A lone arginine stands out among the threonines and nonpolar residues of a site on the Gat family PTS system IIB component from Eubacteriaceae, the target of an 89-residue helical minibinder. All structures and effects described here are computed predictions, not measurements.

Target sequence: MAKKILVACGTAIATSTVVAKKIEKICKEKGIDCMTVQCKASEALSKAKTLKPDVIVSTTQIPEGSGVPVINGRSFLTGVKLQETIDELMEVLGK

Starting binder: SNKEFIKELVESGNLKNMLIFVEEHRGINEDLPEAERKQALEQAQEMADDLEEIIKRLKKKGDKKFDKLIKEAEELLKKYKKLIKKLNQ

Predicted complex (target, then binder):
Amino acid sequence: MAKKILVACGTAIATSTVVAKKIEKICKEKGIDCMTVQCKASEALSKAKTLKPDVIVSTTQIPEGSGVPVINGRSFLTGVKLQETIDELMEVLGK
Amino acid sequence: SNKEFIKELVESGNLKNMLIFVEEHRGINEDLPEAERKQALEQAQEMADDLEEIIKRLKKKGDKKFDKLIKEAEELLKKYKKLIKKLNQ
């Protein structure tokens, strides 16, 4: 059973793809079967209702109320606080 | 540890990824919707803050082998500041 990760972006689509690929690599290294789906931050809540992801990783603010854990994706780009963010992601995904 | 952070920075290409963000917004014109402008501005500011942290950690090591990387990061920060100024207009 694959974990579903919704990657939400603002105006930075190519940047969001980098985040999604980094997450997939980390999941593979940790032995977690996952899939990523990208969307605009403005569509994140509605997309979450249909996709029912296990987690949302967003590089910009999204509205509250998704019913799904939301993780700040900036660390996957910059490396700042990266291990802390990876730990948070793994905890959400059930390790 | 700071040593692990710098190793990851070098191996993962974080500066290259952060440059992609700047290049993605290089052609931004005055027609960008206000909501998207505010989102881009917020993200740019957060990325720049992280870049300043990266520069600080690299300089803290005091190792000359990072001088080129520090210069690259500082040039990138200048690009972020220009983008932020443009987005604030």

At the outset, the binder's second helix lies against target residues Thr11 to Val18, where a loop runs into a helix. Its third helix meets the arginine, target Arg74, and nearby target Leu77, Thr78 and Val80. Each design is made from the running best, and residues belong to the binder unless marked as the target's.

If alanine stands in place of Glu24 and threonine in place of Ile54, predicted binding is severely compromised. No reliable pose emerges. Glu24 normally hydrogen-bonds to the backbone of target Ile13, Ala14 and Thr15, the start of a helix, where exposed NH groups suit a carboxylate. Alanine cannot do this, although disturbing Ile54's packing against target Val80 may also contribute.

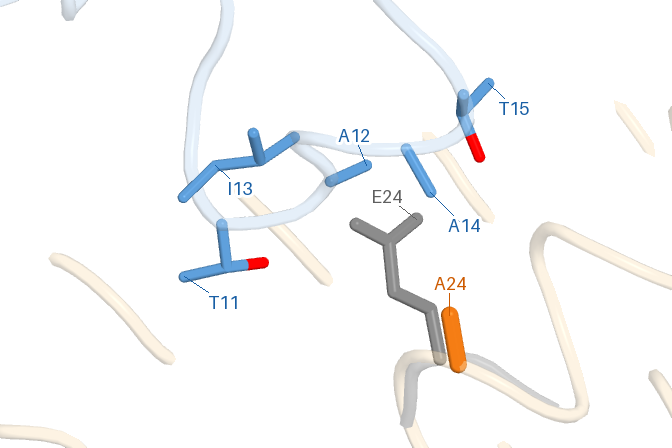
Alanine in place of Glu24, overlaid on the earlier pose near target Thr11 to Thr15, with the old side chain gray, the new orange and the target blue. In every panel, a dashed line is a polar contact in that particular model; the text counts only contacts that most of the models share.

Threonine in place of His25, glutamine in place of Glu42, tryptophan in place of Met47 and glutamate in place of Ile54 give a complex predicted to be far looser. Its geometry is uncertain. Tryptophan may crowd methionine's place against target Arg74, Leu77 and Thr78, while glutamate would bring charge to nonpolar target Val80.

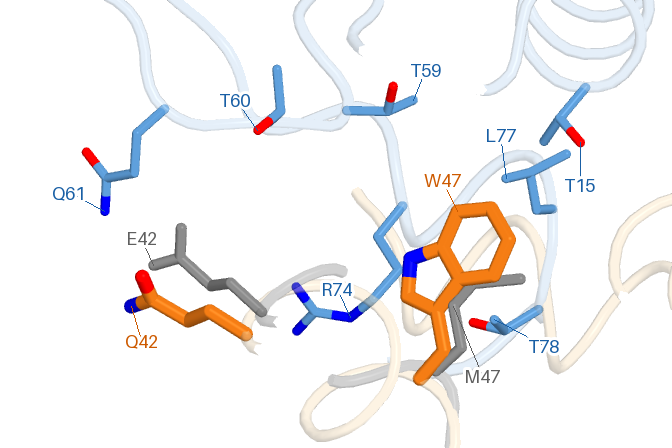
Tryptophan in place of Met47 and glutamine in place of Glu42, overlaid on the earlier pose near target Thr60, Gln61, Arg74 and Leu77.

With leucine in place of Phe5, aspartate in place of Glu8, glutamine in place of Glu24 and valine in place of Ile54, the modelled binder underperforms the running best. Gln24 still touches target Ala12 and Ala14 but loses the backbone hydrogen bonds. The shorter Asp8 gives up a salt bridge to target Lys22, and Val54 only grazes target Val80, so several losses may add up.

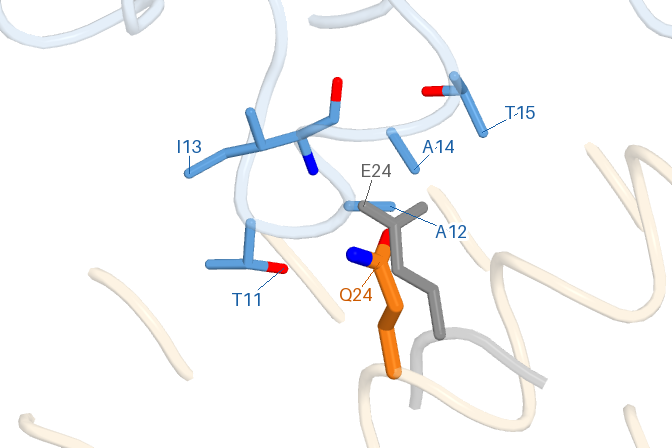
Glutamine in place of Glu24, beside target Thr11 to Thr15.

Tryptophan in place of Phe21 and arginine in place of Ile54 make what is expected to be a much poorer binder. It cannot be placed with confidence. Phe21 rests on target Ala12 and Thr15, where a larger ring may not fit, and arginine seems a poor partner for target Val80.

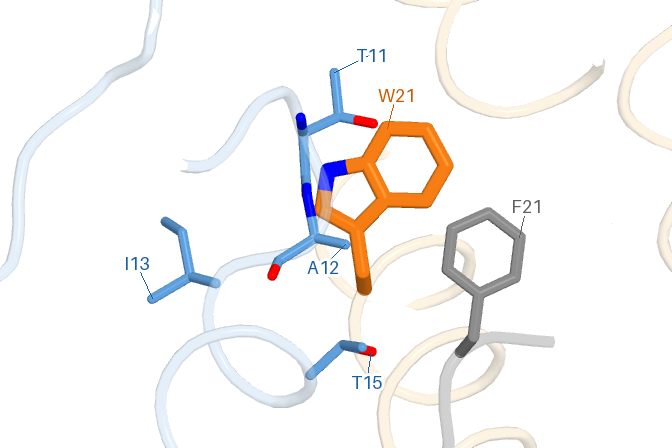
Tryptophan in place of Phe21, overlaid on the earlier pose near target Ala12 and Thr15.

The variant with alanine in place of Ile6 and proline in place of Asn29 is predicted to bind better and becomes the running best. Neither position makes lasting contact with the target, so direct contacts do not explain the gain; proline may stiffen its loop. Elsewhere, the Ser12 backbone bonds to target Lys22 and Asn14 to the backbone of target Leu77, while Phe5's packing and Glu8's salt bridge disappear.

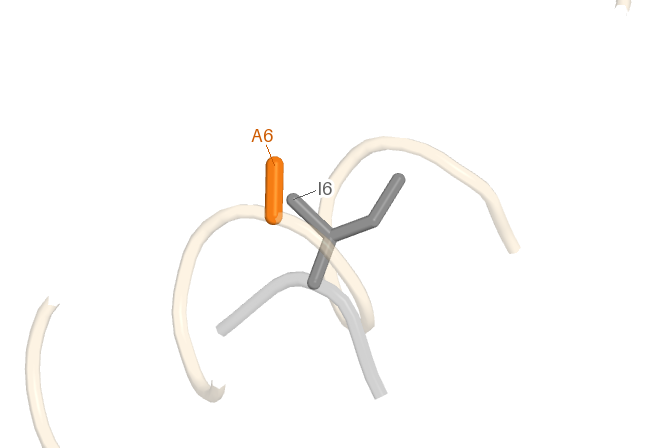
Alanine in place of Ile6, with no target residue near enough to draw.

With aspartate in place of both Asn17 and Gln43, the binder plausibly holds the target better, as modelled, and both substitutions are carried forward. Asp17 keeps its contact with target Val18, reaches target Leu77 and forms a salt bridge with target Lys22. Asp43 trades packing against target Thr59 for a hydrogen bond to target Thr60, which Gln39 now bonds to as well. Either polar patch could supply the gain.

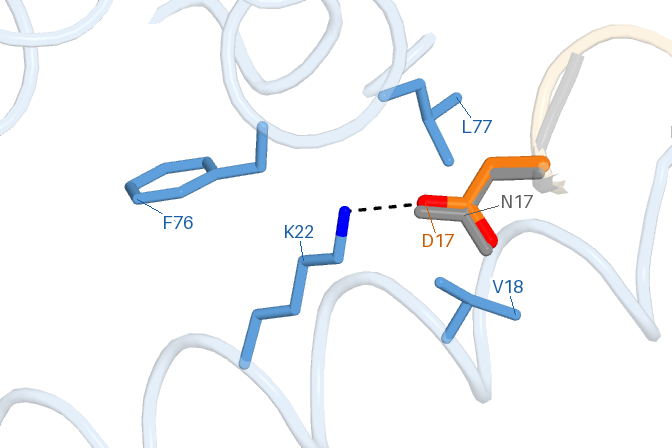
Aspartate in place of Asn17, beside target Val18, Lys22 and Leu77.

If phenylalanine stands in place of Glu36 and lysine in place of Glu42, predicted binding falls sharply. No dependable pose remains, and the old contacts explain little: Glu36 only brushes target Thr11 and Lys40, and Glu42 has no consistent partner. Losing negative charge near that target lysine is one possible cause.

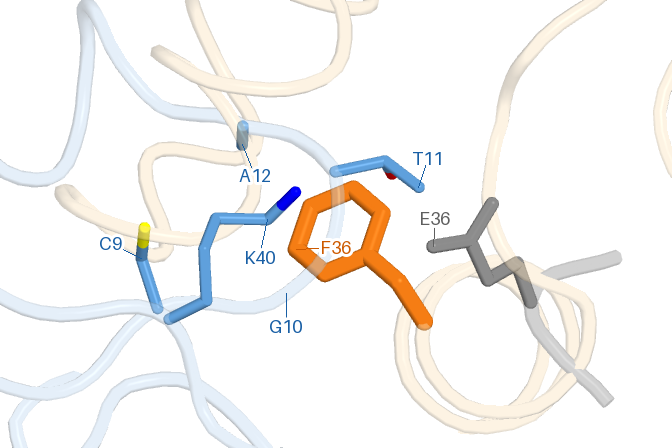
Phenylalanine in place of Glu36, overlaid on the earlier pose near target Thr11 and Lys40.

Methionine in place of Ser12 and asparagine in place of Gln39 give a far looser predicted complex. Position 12 loses its backbone bond to target Lys22. Asn39, a methylene shorter than glutamine, still touches target Thr60 but no longer hydrogen-bonds to it or to the backbone of target Gln61, suggesting that reach matters.

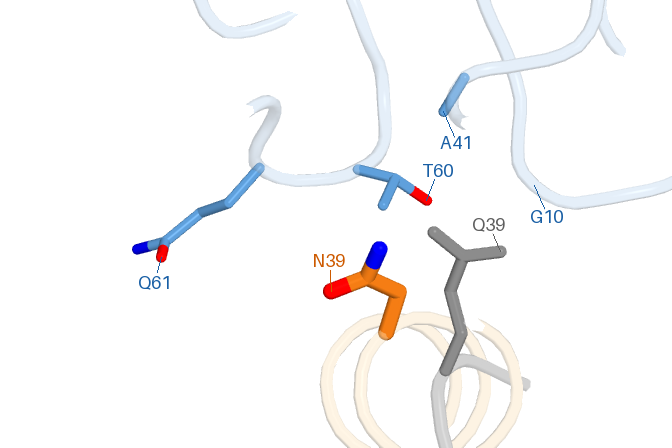
Asparagine in place of Gln39, beside target Thr60 and Gln61.

With glutamine in place of Glu24 and leucine in place of Asp43, the modelled binder falls far below the running best. The neutral amide again fails to bond to the target helix backbone, hinting that charge matters as well as shape. Leu43 lies against target Thr59 and Arg74 but cannot hydrogen-bond to target Thr60, and Gln39 also loses that threonine.

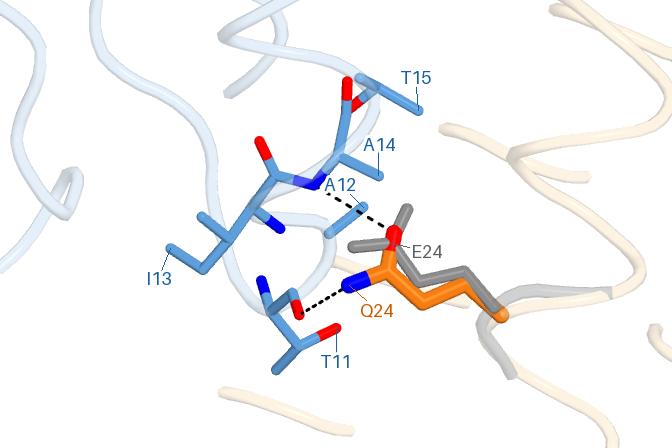
Glutamine in place of Glu24, with target Thr11 to Thr15.

Glycine in place of both Ser12 and Glu46, leucine in place of Ala44 and threonine in place of Lys61 make a better predicted binder, the new running best. Gly12 keeps the bond to target Lys22, which needs no side chain. Gly46 gives up a salt bridge to target Arg74, apparently a dispensable one, and positions 44 and 61 stay off the interface. Phe5, Phe21 and Ile28 gain packing against target Val80, Leu77 and Thr11, respectively. The helices may settle differently, but no single substitution can be credited.

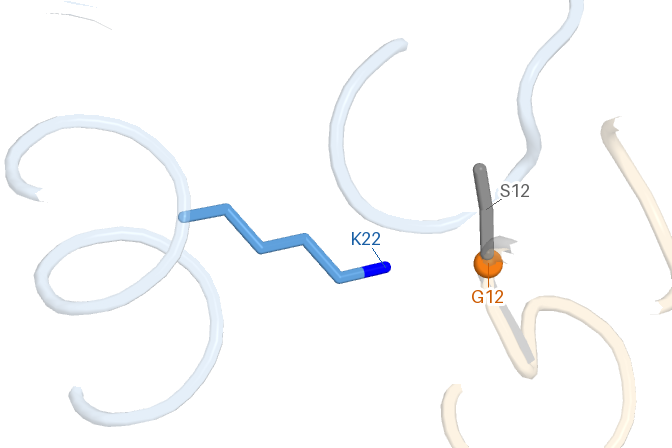
Glycine in place of Ser12, beside target Lys22.

The variant with isoleucine in place of Met18 and tyrosine in place of Asp43 is predicted to bind far worse and is dropped. Ile18 still meets target Thr78. Tyr43 spreads over target Thr59, Thr60 and Leu77 without aspartate's hydrogen bond, while Asn14 and Asp17 lose their packing against target Leu77. The bulky ring or the branched isoleucine may unsettle the fit.

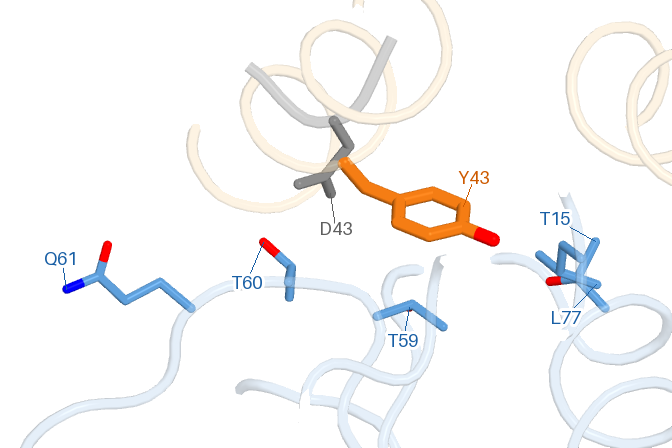
Tyrosine in place of Asp43, beside target Thr59, Thr60 and Leu77.

With isoleucine in place of Leu9, histidine in place of Asp17, tyrosine in place of Glu53 and leucine in place of Ile54, computed binding is about the same, and the running best stands. His17 touches target Val18 without bridging to target Lys22. Ile9 reaches target Gly79, Tyr53 stays on target Val80, and Leu54 makes only faint contact. The salt bridge is either minor or compensated for.

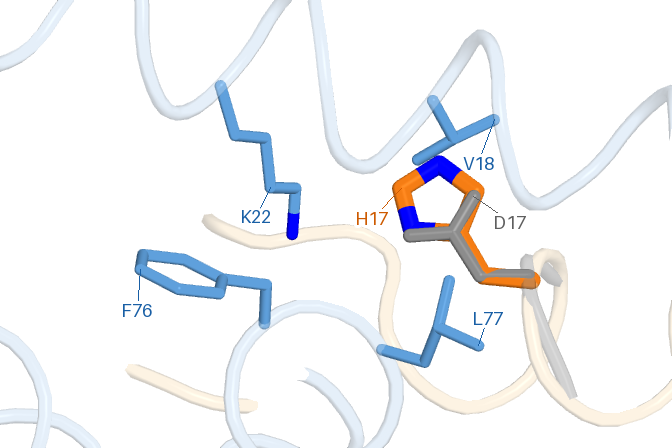
Histidine in place of Asp17, beside target Val18, Lys22 and Leu77.

If tyrosine stands in place of Phe5 and isoleucine in place of Asn14, predicted binding weakens. Tyr5 leaves target Val80 and gains a hydrogen bond to the backbone of target Thr78. The nonpolar Ile14, however, cannot reproduce asparagine's bond to the backbone of target Leu77, and Gly12 releases target Lys22. These losses seem to outweigh the gain.

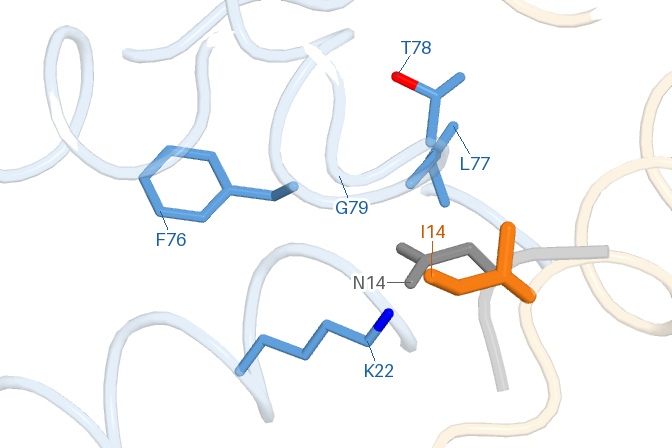
Isoleucine in place of Asn14, beside target Lys22, Leu77 and Thr78.

Isoleucine in place of Met18 and asparagine in place of Gln39 give a complex expected to be much looser. Ile18 stays on target Thr78, but Asn39 leaves target Thr60 and Gln61 for target Gly10. Glu42 takes over the hydrogen bonds without rescuing the design. Both substitutions have appeared in other poor designs, though neither has been tested alone.

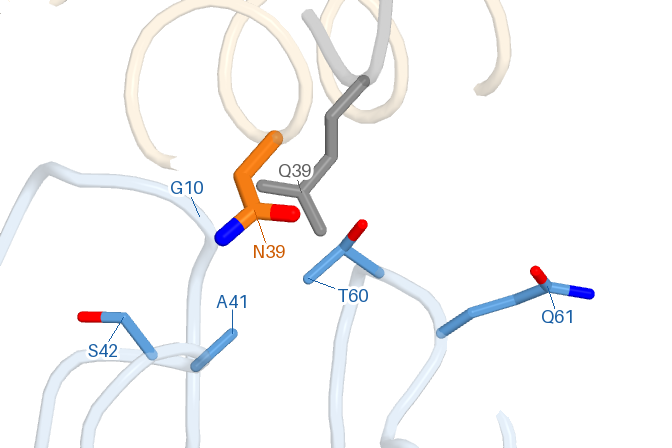
Asparagine in place of Gln39, with target Gly10, Thr60 and Gln61.

With methionine in place of Glu24 and leucine in place of Gln39, the modelled binder greatly underperforms the running best. Met24 retains only packing against target Ala14, and Leu39 shifts to target Gly10 and Ser42. Both positions lose their hydrogen bonds, which nonpolar side chains of similar size apparently cannot replace.

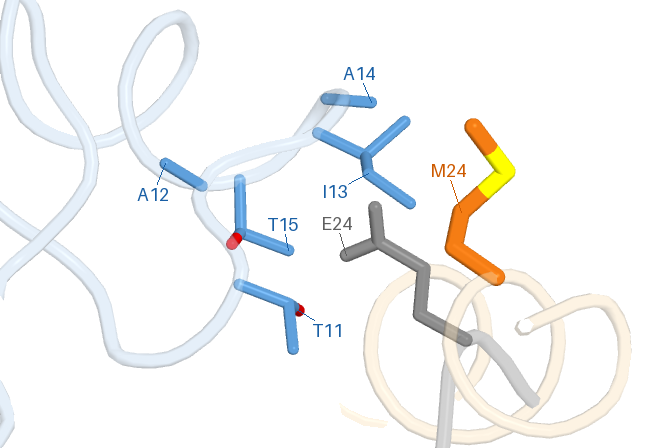
Methionine in place of Glu24, beside target Thr11 to Thr15.

Phenylalanine in place of Met18 and threonine in place of Gln39 make a far poorer predicted binder. Thr39 touches target Thr60 but, although polar, seems too short to make glutamine's hydrogen bonds. Phe18 keeps contact with target Thr78, while Ile20 and Glu24 lose contacts with target Thr15, perhaps because the second helix shifts.

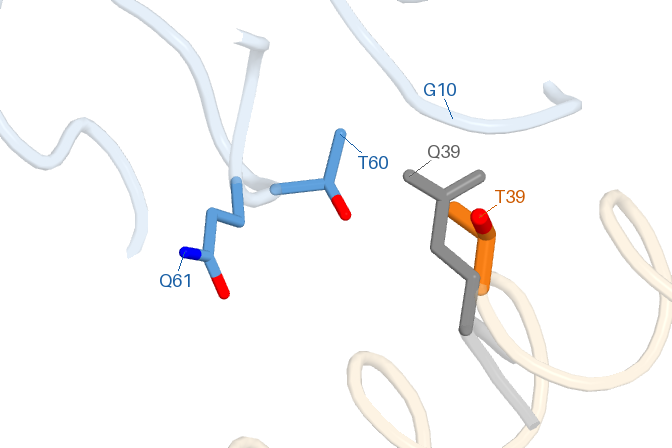
Threonine in place of Gln39, beside target Gly10, Thr60 and Gln61.

The variant with glutamate in place of Ile20, tyrosine in place of Glu42, asparagine in place of Met47 and histidine in place of Asp50 is predicted to bind worse and is set aside. Glu20 loses touch with target Thr15. Asn47 trades methionine's broad packing for a hydrogen bond to target Arg74, while His50 keeps the bond to target Thr78 but loses the salt bridge to that arginine. Tyr42's new packing against target Thr60 and Gln61 appears too little to compensate.

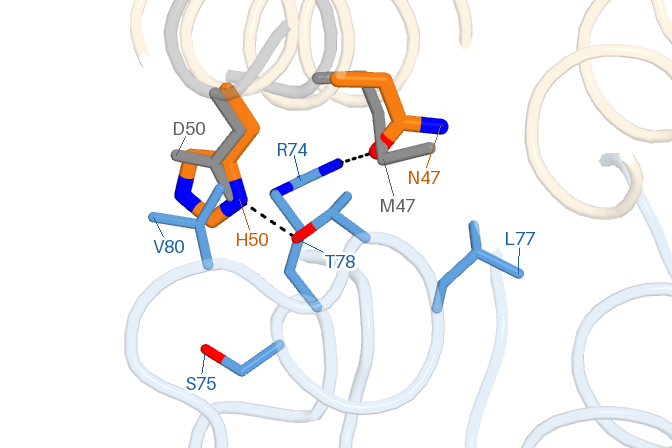
Histidine in place of Asp50 and asparagine in place of Met47, beside target Arg74, Leu77, Thr78 and Val80.

The best design overall carries Ala6, Gly12, Asp17, Pro29, Asp43, Leu44, Gly46 and Thr61. Its interface is modelled with confidence, and it is predicted to bind far better than the starting binder.

Final sequence: SNKEFAKELVEGGNLKDMLIFVEEHRGIPEDLPEAERKQALEDLQGMADDLEEIIKRLKKTGDKKFDKLIKEAEELLKKYKKLIKKLNQ

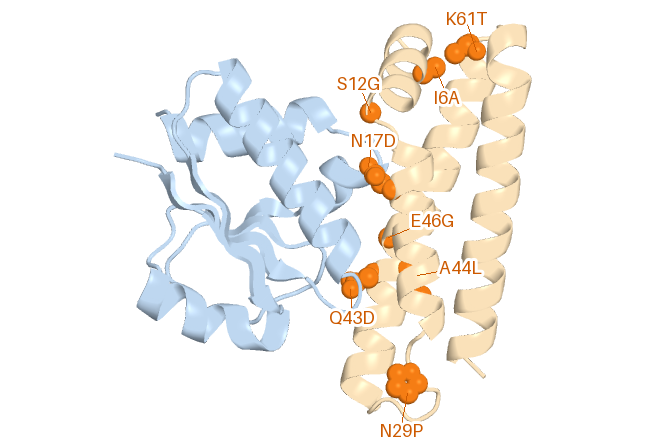
The final complex, with the target pale blue, the binder pale orange and the side chains that differ from the start as orange spheres.

The predictions favor polar anchors of the right charge and length: glutamate at binder position 24 to cap the helix beginning at target Ile13, glutamine at 39 to reach target Thr60 and Gln61, aspartate at 43 for target Thr60, and asparagine at 14 for the backbone of target Leu77. Asp50 pairs with target Arg74 and Asp17 with target Lys22, though the latter bridge appears replaceable.

Around these anchors, they favor close nonpolar packing: Ile20 and Phe21 on target Thr15, flexible Met18 and Met47 on target Thr78, and an aliphatic residue at 54 beside target Val80. Because substitutions come in groups, each assignment is an inference. On that evidence, the changes to avoid are neutralizing Glu24, shortening Gln39, placing large hydrophobic side chains at the polar anchors, adding bulk or branching at 18, 21 or 47, and putting polarity or charge at 54.